Biochemist: The target is a DUF982 domain-containing protein from Mesorhizobium: MTDRKSFDSPVKLQVGGDKTLRTVKSVEGACEVLIDWPHARRGPFYQSAREVVEAAIAGTATPQQAREAFAALAAHAGVIVDE

The starting nanobody, numbered sequentially like the target, is: QVQLVESGGGSVQAGGSLRLSCAASGNSFSILNAGWFRQAPGKEREGVAALVAANGASYYADSVKGRFTVSLDNAKNTVYLQMNSLKPEDTALYYCAAYIKRRLSDSGETEYKFYWGQGTQVTVSA

The two are predicted to dock like this:
């Protein structure tokens, strides 16, 4: 695992009212999606994604760990596009 | 493919405890993120607990913090939910869910997929 904060493979989402494809390639990209995550949908899977993404930004978790937590949130929320 | 099967549900008096189990079975897989959800009659499904397998960190809905504990036994590929100090408000159908990485034996390709169990009923009487 490199320290570039890039994911080994992107996480693809369909977001917004028009279902626009979003391709998230990095810890920073995941953070941007989480900032806009609906407050009503911020349960335990959101909490885990935010915490691991923040840890990866700080260098105490790997980018792949952040990808895994973020993708789990997106999959649970039903917005992930085929992996 | 991977299959999640919950067990351990039942009826209990308020103040009691139950432990739910969720066994994952299949070939060549690892659990990346796992958790529990619940749905009471007439309500939306809500997240109860989540666990990150890589570091063991756990996260909980406010309504269950301090009473419920999620854990993972990697050797058994089983996710647990220990529920203590149960209240009538905890009555619901409880679902196991997991985000799973799987290596396909014929191609060597990696698949990531979110799986749900069928649910186990928990009923807490006053």

Structural biologist: Every structure and binding effect we discuss is computed rather than measured.

Biochemist: Tell me if K113Y compromises binding.

Structural biologist: It doesn't; it is predicted to strengthen it greatly. Neither lysine nor tyrosine at this CDR3 position keeps a steady contact with the target, but the neighbours change. The binder's Tyr112 gains a hydrogen bond to the target's Gln64 and packs against Arg67, while the binder's Phe114 loses contact with the target's Phe45. The benefit may be indirect, through how the loop sits. This mutant becomes the running best.

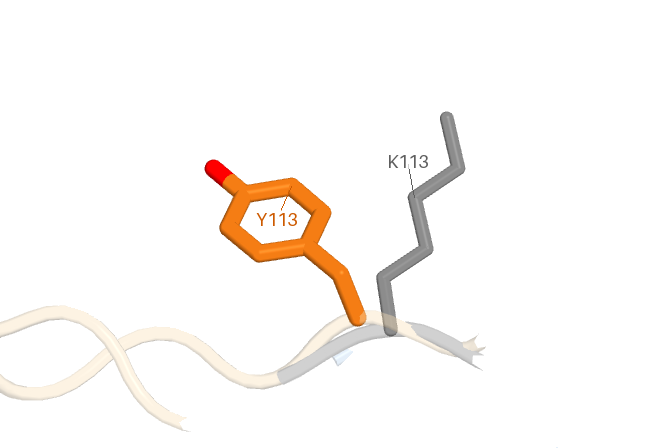
K113Y, with the old side chain gray and the new one orange; target residues, blue in close-ups, are too distant to appear here. The close-ups each come from a single predicted structure, whose polar contacts are dashed; the text follows the consensus of the predictions, so the two can differ.

Biochemist: Does binding get worse or better with S30T and V52N together?

Structural biologist: Better, the prediction says. Position 30, in CDR1, has no lasting target contact either way. In CDR2, Val52 only grazes the target's Ser48, and Asn52 brushes Ser48, Val52 and Ala69 of the target. Such light contacts don't explain the gain, and neither substitution can take the credit alone. Both are carried forward.

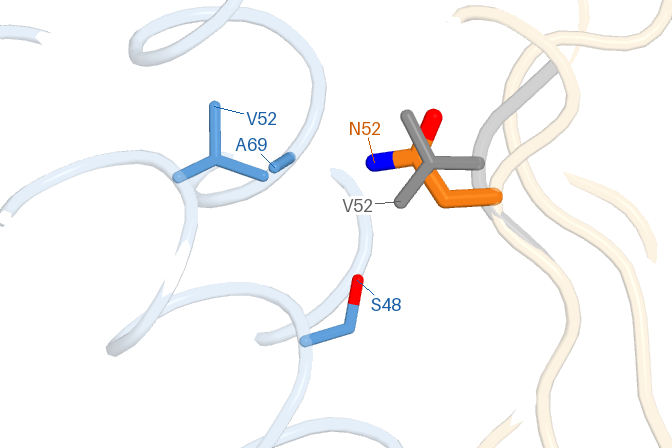
V52N beside the target's Ser48, Val52 and Ala69.

Biochemist: What does N33T do to affinity for the target?

Structural biologist: It raises the predicted affinity. In CDR1, Asn33 rests against the target's Ala72; threonine keeps that contact and adds Phe45. Its small, branched side chain carries a methyl group, which plausibly suits this nonpolar patch better than an amide. The binder's Asn52 also gains a hydrogen bond to the target's Ser48. Thr33 joins the running best.

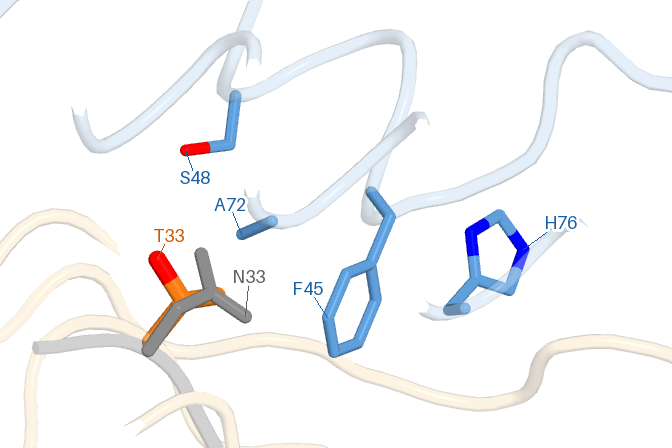
N33T with the target's Phe45, Ser48, Ala72 and His76.

Biochemist: Can I order Y99Q without worrying about losing binding?

Structural biologist: No, predicted binding drops sharply. Tyr99, in CDR3, lies across the target's helical Ala71, Ala72 and Ala75, and both packs against and hydrogen-bonds to Glu83. Glutamine instead contacts Glu68 and bonds to its backbone. The binder's Phe114 picks up Ala71, but Thr33 loses Phe45, Asn52 loses its bond to Ser48, and Lys101 loses a salt bridge with the target's Glu68. Small alanines leave a shallow nonpolar surface, which a broad ring probably covers better. Tyr99 stays.

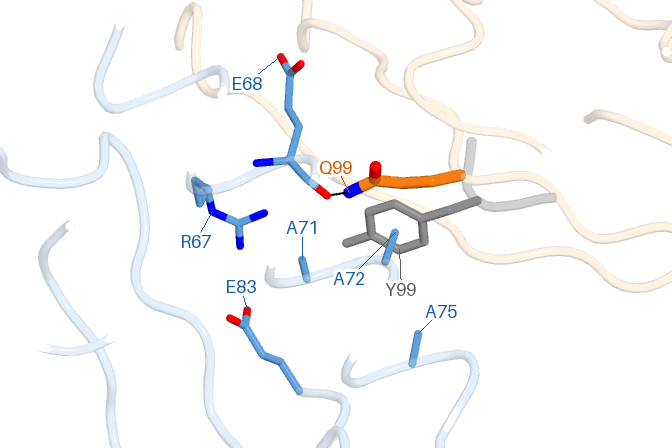
Y99Q with the target's Arg67, Glu68, Ala71, Ala72, Ala75 and Glu83.

Biochemist: Does T33V with Y99G weaken the interaction?

Structural biologist: Yes, the modelled interaction is far weaker than the running best's, with no reliable binding arrangement from which to read contacts. Valine resembles Thr33 in shape but lacks its hydroxyl, while glycine removes the whole side chain that covers the target's alanines. I suspect Y99G, given the glutamine result, but the pair doesn't separate them. Neither is kept.

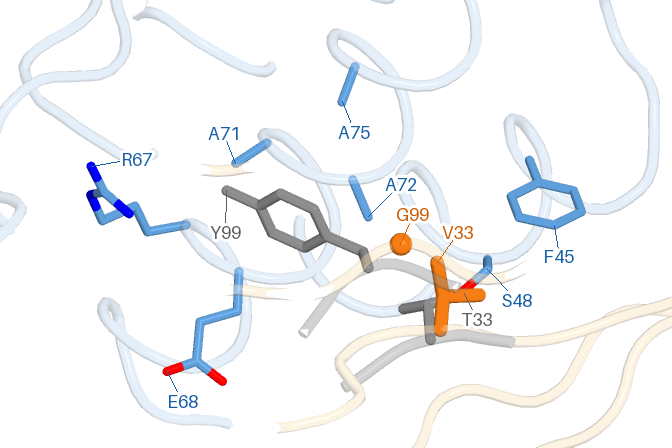
Y99G and T33V with the target's Phe45, Ser48, Arg67, Glu68, Ala71, Ala72 and Ala75.

Biochemist: Tell me if T33E compromises binding.

Structural biologist: Yes, predicted binding is severely compromised, and the binder cannot be placed on the target with confidence. Thr33 sits against the target's Phe45 and Ala72. Glutamate would push a longer, charged side chain into that nonpolar spot, likely costing both fit and favorable contact with water. Threonine remains.

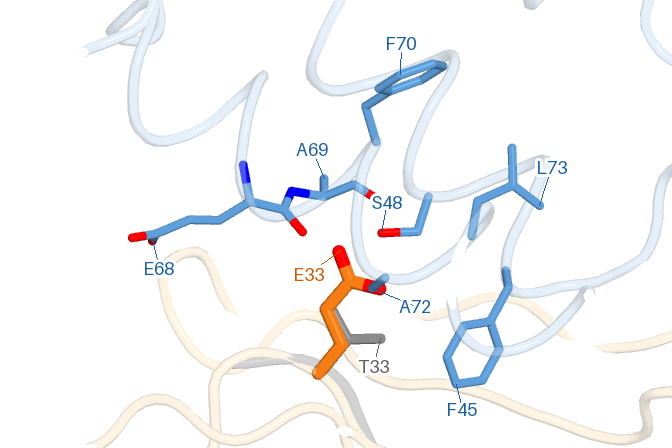
T33E laid onto the earlier design's pose, with the target's Phe45, Ser48, Glu68, Ala69, Phe70, Ala72 and Leu73.

Biochemist: Is binding worse or better with F114T?

Structural biologist: Much worse, by the computation. In the running best, Phe114 of CDR3 is back against the target's Phe45, and also meets Ala75 and His76. Threonine only skims the last two. The binder's Tyr112 also loses its packing on the target's Arg67 and a hydrogen bond to Glu68. The large ring seems to fill this partly aromatic patch and may steady the loop, so it stays.

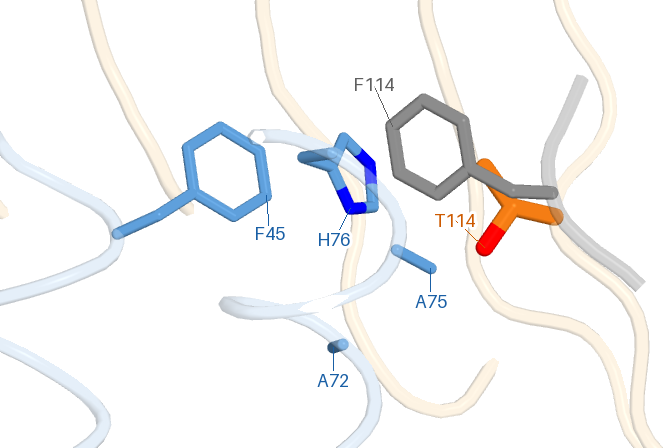
F114T with the target's Phe45, Ala72, Ala75 and His76.

Biochemist: What do N52T and Y112F together do to affinity?

Structural biologist: They lower the predicted affinity considerably. Thr52 preserves the hydrogen bond to the target's Ser48, and the binder's Ala54 gains contact with the target's Gln65. The larger change is in CDR3. Tyr112 hydrogen-bonds to the target's Gln64 and Glu68 and packs against Arg67, Glu68 and Glu83, whereas phenylalanine retains only Arg67. That points to the missing hydroxyl, though Y112F isn't isolated here. The running best is unchanged.

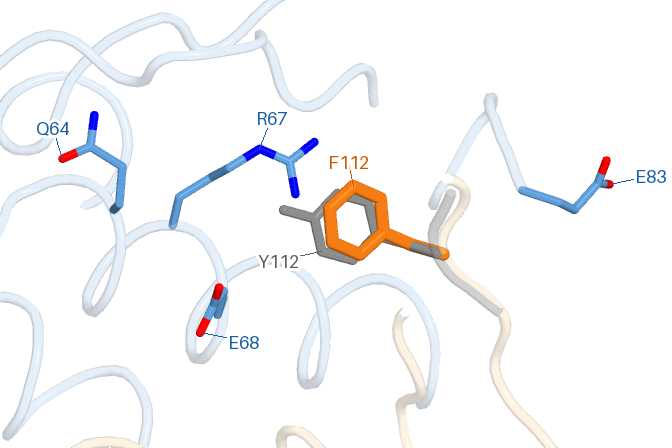
Y112F with the target's Gln64, Arg67, Glu68 and Glu83.

Biochemist: Can I order Y59R and expect to keep binding?

Structural biologist: No, binding is expected to fall steeply. Tyr59, in CDR2, lies along the target's Pro44, Gln47, Ser48 and Glu51, hydrogen-bonding to Glu51. Arginine keeps Pro44 and Gln47 and forms a salt bridge with Glu51, but loses Ser48. The binder also loses the bond from Asn52 to Ser48 and one from the Tyr60 backbone to Gln47. A charge pair apparently cannot replace a rigid ring that may help seat its neighbours. Tyr59 is retained.

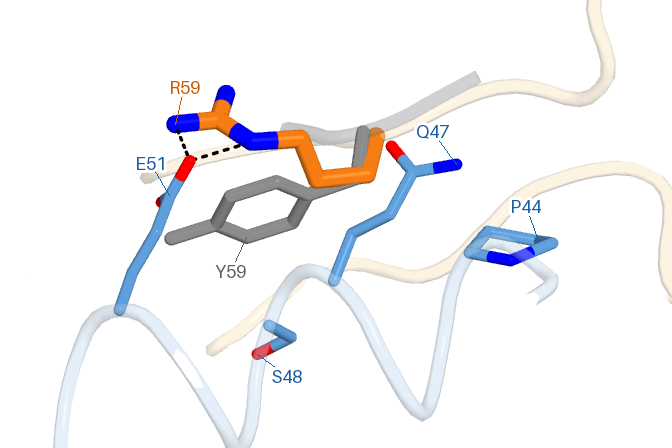
Y59R with the target's Pro44, Gln47, Ser48 and Glu51.

Biochemist: Do A34G and Y112P weaken the interaction?

Structural biologist: Yes, greatly, in the prediction. Position 34 of CDR1 only just reaches the target's Phe45, as alanine or glycine. Pro112 holds none of the tyrosine's contacts. Bonds from the binder's Asn52, Tyr99 and Lys101 to the target's Ser48, Glu83 and Glu68, respectively, also disappear. Proline may distort CDR3, though glycine could contribute by loosening the backbone. Both are set aside.

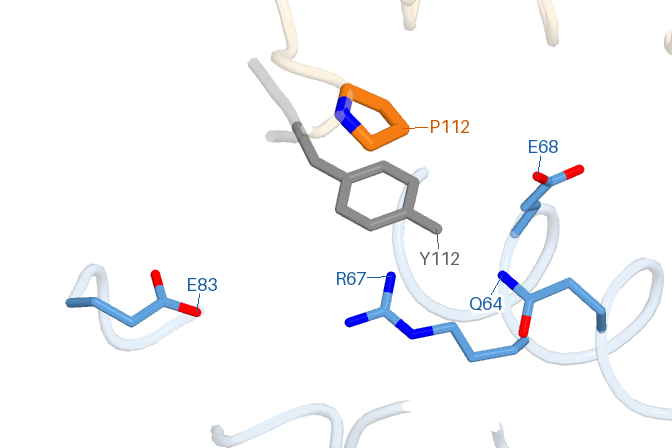
Y112P with the target's Gln64, Arg67, Glu68 and Glu83.

Biochemist: Tell me if Y59L with Y112I compromises binding.

Structural biologist: Yes, computed binding suffers badly, and no trustworthy docked arrangement emerges. Each substitution swaps a tyrosine for an aliphatic side chain that cannot hydrogen-bond. That plausibly fits poorly beside the target's Glu51 for position 59, and Gln64 and Glu68 for position 112, but I can't apportion the loss. Both tyrosines stay.

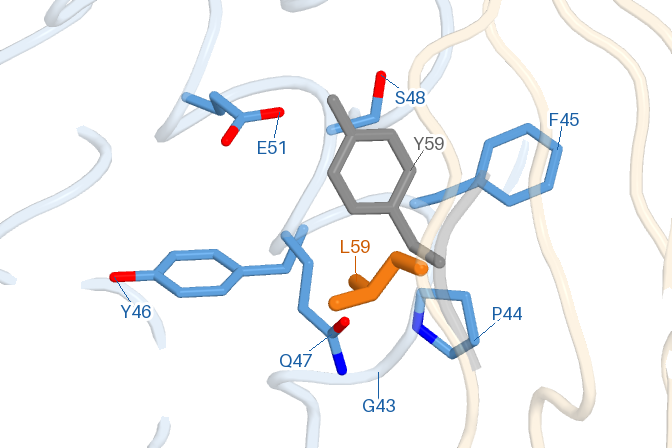
Y59L laid onto the earlier design's pose, with the target's Gly43, Pro44, Phe45, Tyr46, Gln47, Ser48 and Glu51.

Biochemist: Does binding get worse or better with Y112H plus F114L?

Structural biologist: Far worse, according to the prediction. His112 makes only glancing contact with the target's Arg67 and Glu68, without the tyrosine's hydrogen bonds. Leu114 keeps the target's Ala75 and His76 but misses Phe45. The binder's Asn52 and Tyr99 lose their hydrogen bonds too. Both replacements may simply be too short, and either could drive the drop. Neither goes forward.

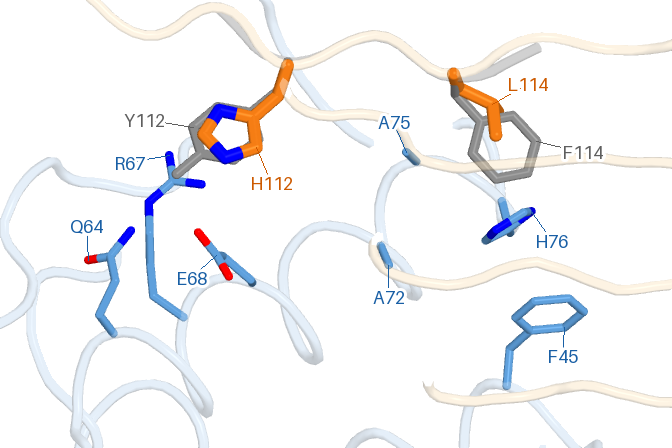
Y112H and F114L with the target's Phe45, Gln64, Arg67, Glu68, Ala72, Ala75 and His76.

Biochemist: What does Y112W do to affinity?

Structural biologist: It lowers the modelled affinity a great deal. Tryptophan still packs against the target's Arg67 and reaches Ser9, but gives up the bonds to Gln64 and Glu68 and the contact with Glu83. With this position changed alone, I infer that aromatic bulk is insufficient and the placement of tyrosine's hydroxyl matters. The running best stands.

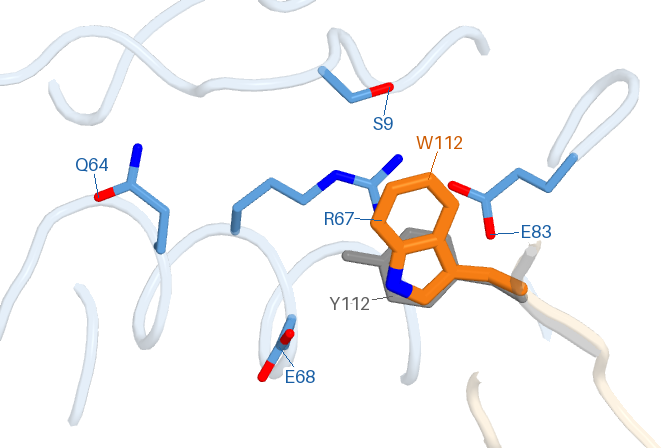
Y112W with the target's Ser9, Gln64, Arg67, Glu68 and Glu83.

Biochemist: Can I order Y99H without risking binding?

Structural biologist: No, a large loss of binding is predicted. Histidine keeps the target's Ala71 and Ala72 and the hydrogen bond to Glu83, and adds contact with Glu68, including a bond to its backbone. It no longer packs against Ala75 or Glu83. With so much preserved, the contacts only partly explain the drop; perhaps the smaller, more polar ring covers the alanines less well. Tyrosine stays.

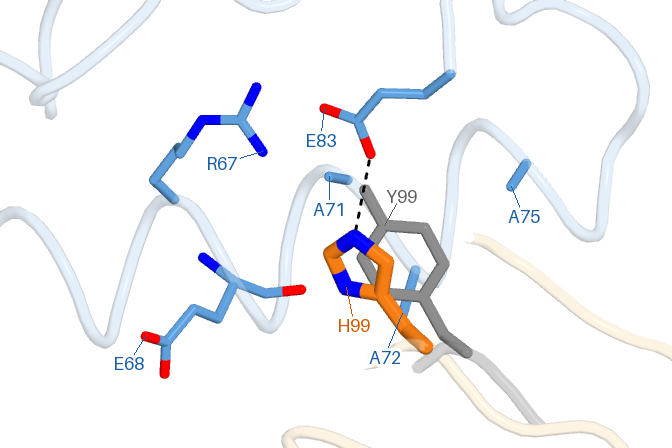
Y99H with the target's Arg67, Glu68, Ala71, Ala72, Ala75 and Glu83.

Biochemist: Does Y99L weaken the interaction?

Structural biologist: Yes, the predicted interaction is much weaker, and the complex has no dependable geometry. Leucine is nonpolar, like the target's alanines, but it lacks a flat ring and cannot hydrogen-bond to Glu83. Taken with glutamine and histidine, this suggests the position needs tyrosine's combination of breadth, reach and a polar tip. Leucine isn't adopted.

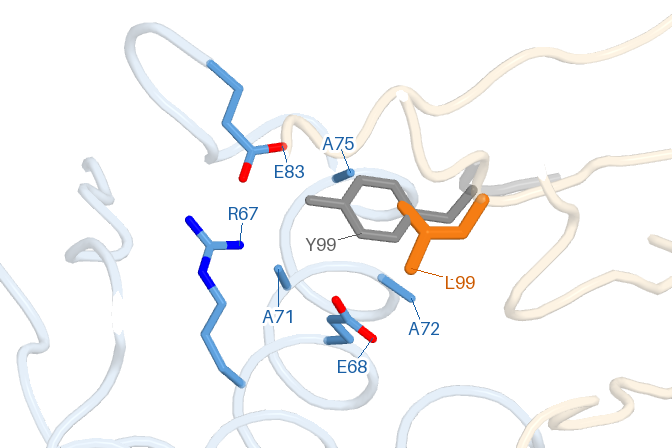
Y99L laid onto the earlier design's pose, with the target's Arg67, Glu68, Ala71, Ala72, Ala75 and Glu83.

Biochemist: Tell me if Y112Q compromises binding.

Structural biologist: Yes, heavily, in the computed result. Glutamine hydrogen-bonds to the target's Arg67 but loses the tyrosine's packing and its bonds to Gln64 and Glu68. The binder's Tyr99 also loses its bond to the target's Glu83. Polarity alone appears no more sufficient here than a ring alone, so Tyr112 remains.

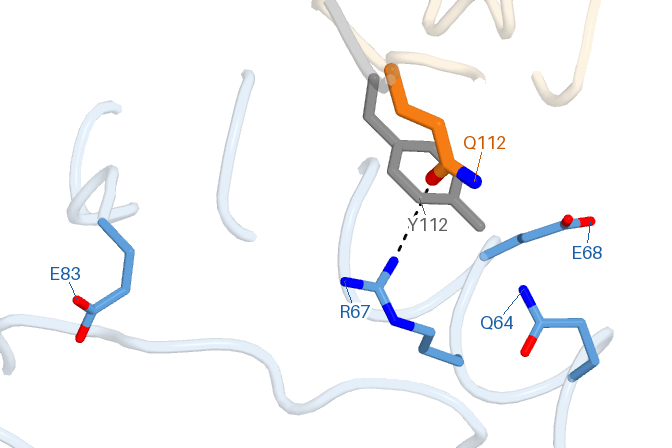
Y112Q with the target's Gln64, Arg67, Glu68 and Glu83.

Biochemist: Which design is best overall?

Structural biologist: The one carrying S30T, N33T, V52N and K113Y. It is predicted to bind far better than the start, with a confidently modelled interface. Its sequence is: QVQLVESGGGSVQAGGSLRLSCAASGNSFTILTAGWFRQAPGKEREGVAALNAANGASYYADSVKGRFTVSLDNAKNTVYLQMNSLKPEDTALYYCAAYIKRRLSDSGETEYYFYWGQGTQVTVSA

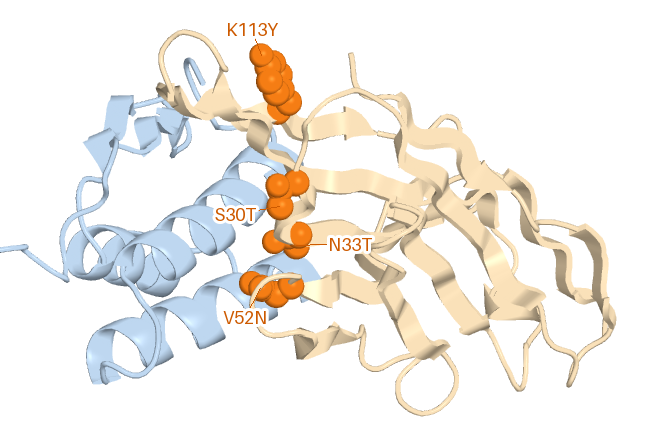
The whole final complex, with the target pale blue, the binder pale orange and the side chains that differ from the start as orange spheres.

Biochemist: What does this target want from a binder?

Structural biologist: The predictions favor aromatic side chains spread over its largely helical site. On the binder, that means Tyr99 across the target's alanines and reaching Glu83, Tyr112 against Arg67 and bonding to Gln64 and Glu68, Tyr59 along Pro44 and bonding to Glu51, and Phe114 against Phe45, Ala75 and His76.

They also favor a compact threonine at binder position 33, beside the target's Phe45 and Ala72, and tyrosine at 113, despite its lack of steady contact. Asn52 bonds to the target's Ser48, though its benefit is never separated from Thr30's. The binder's Leu32, Phe37, Ala50, Tyr60 and Lys101 supply further contacts, but none is varied.

The predictions argue against glutamate at 33, shrinking Phe114, and trading any of the contacting tyrosines for a side chain that offers only charge, polarity or bulk, even when it forms a new hydrogen bond or salt bridge.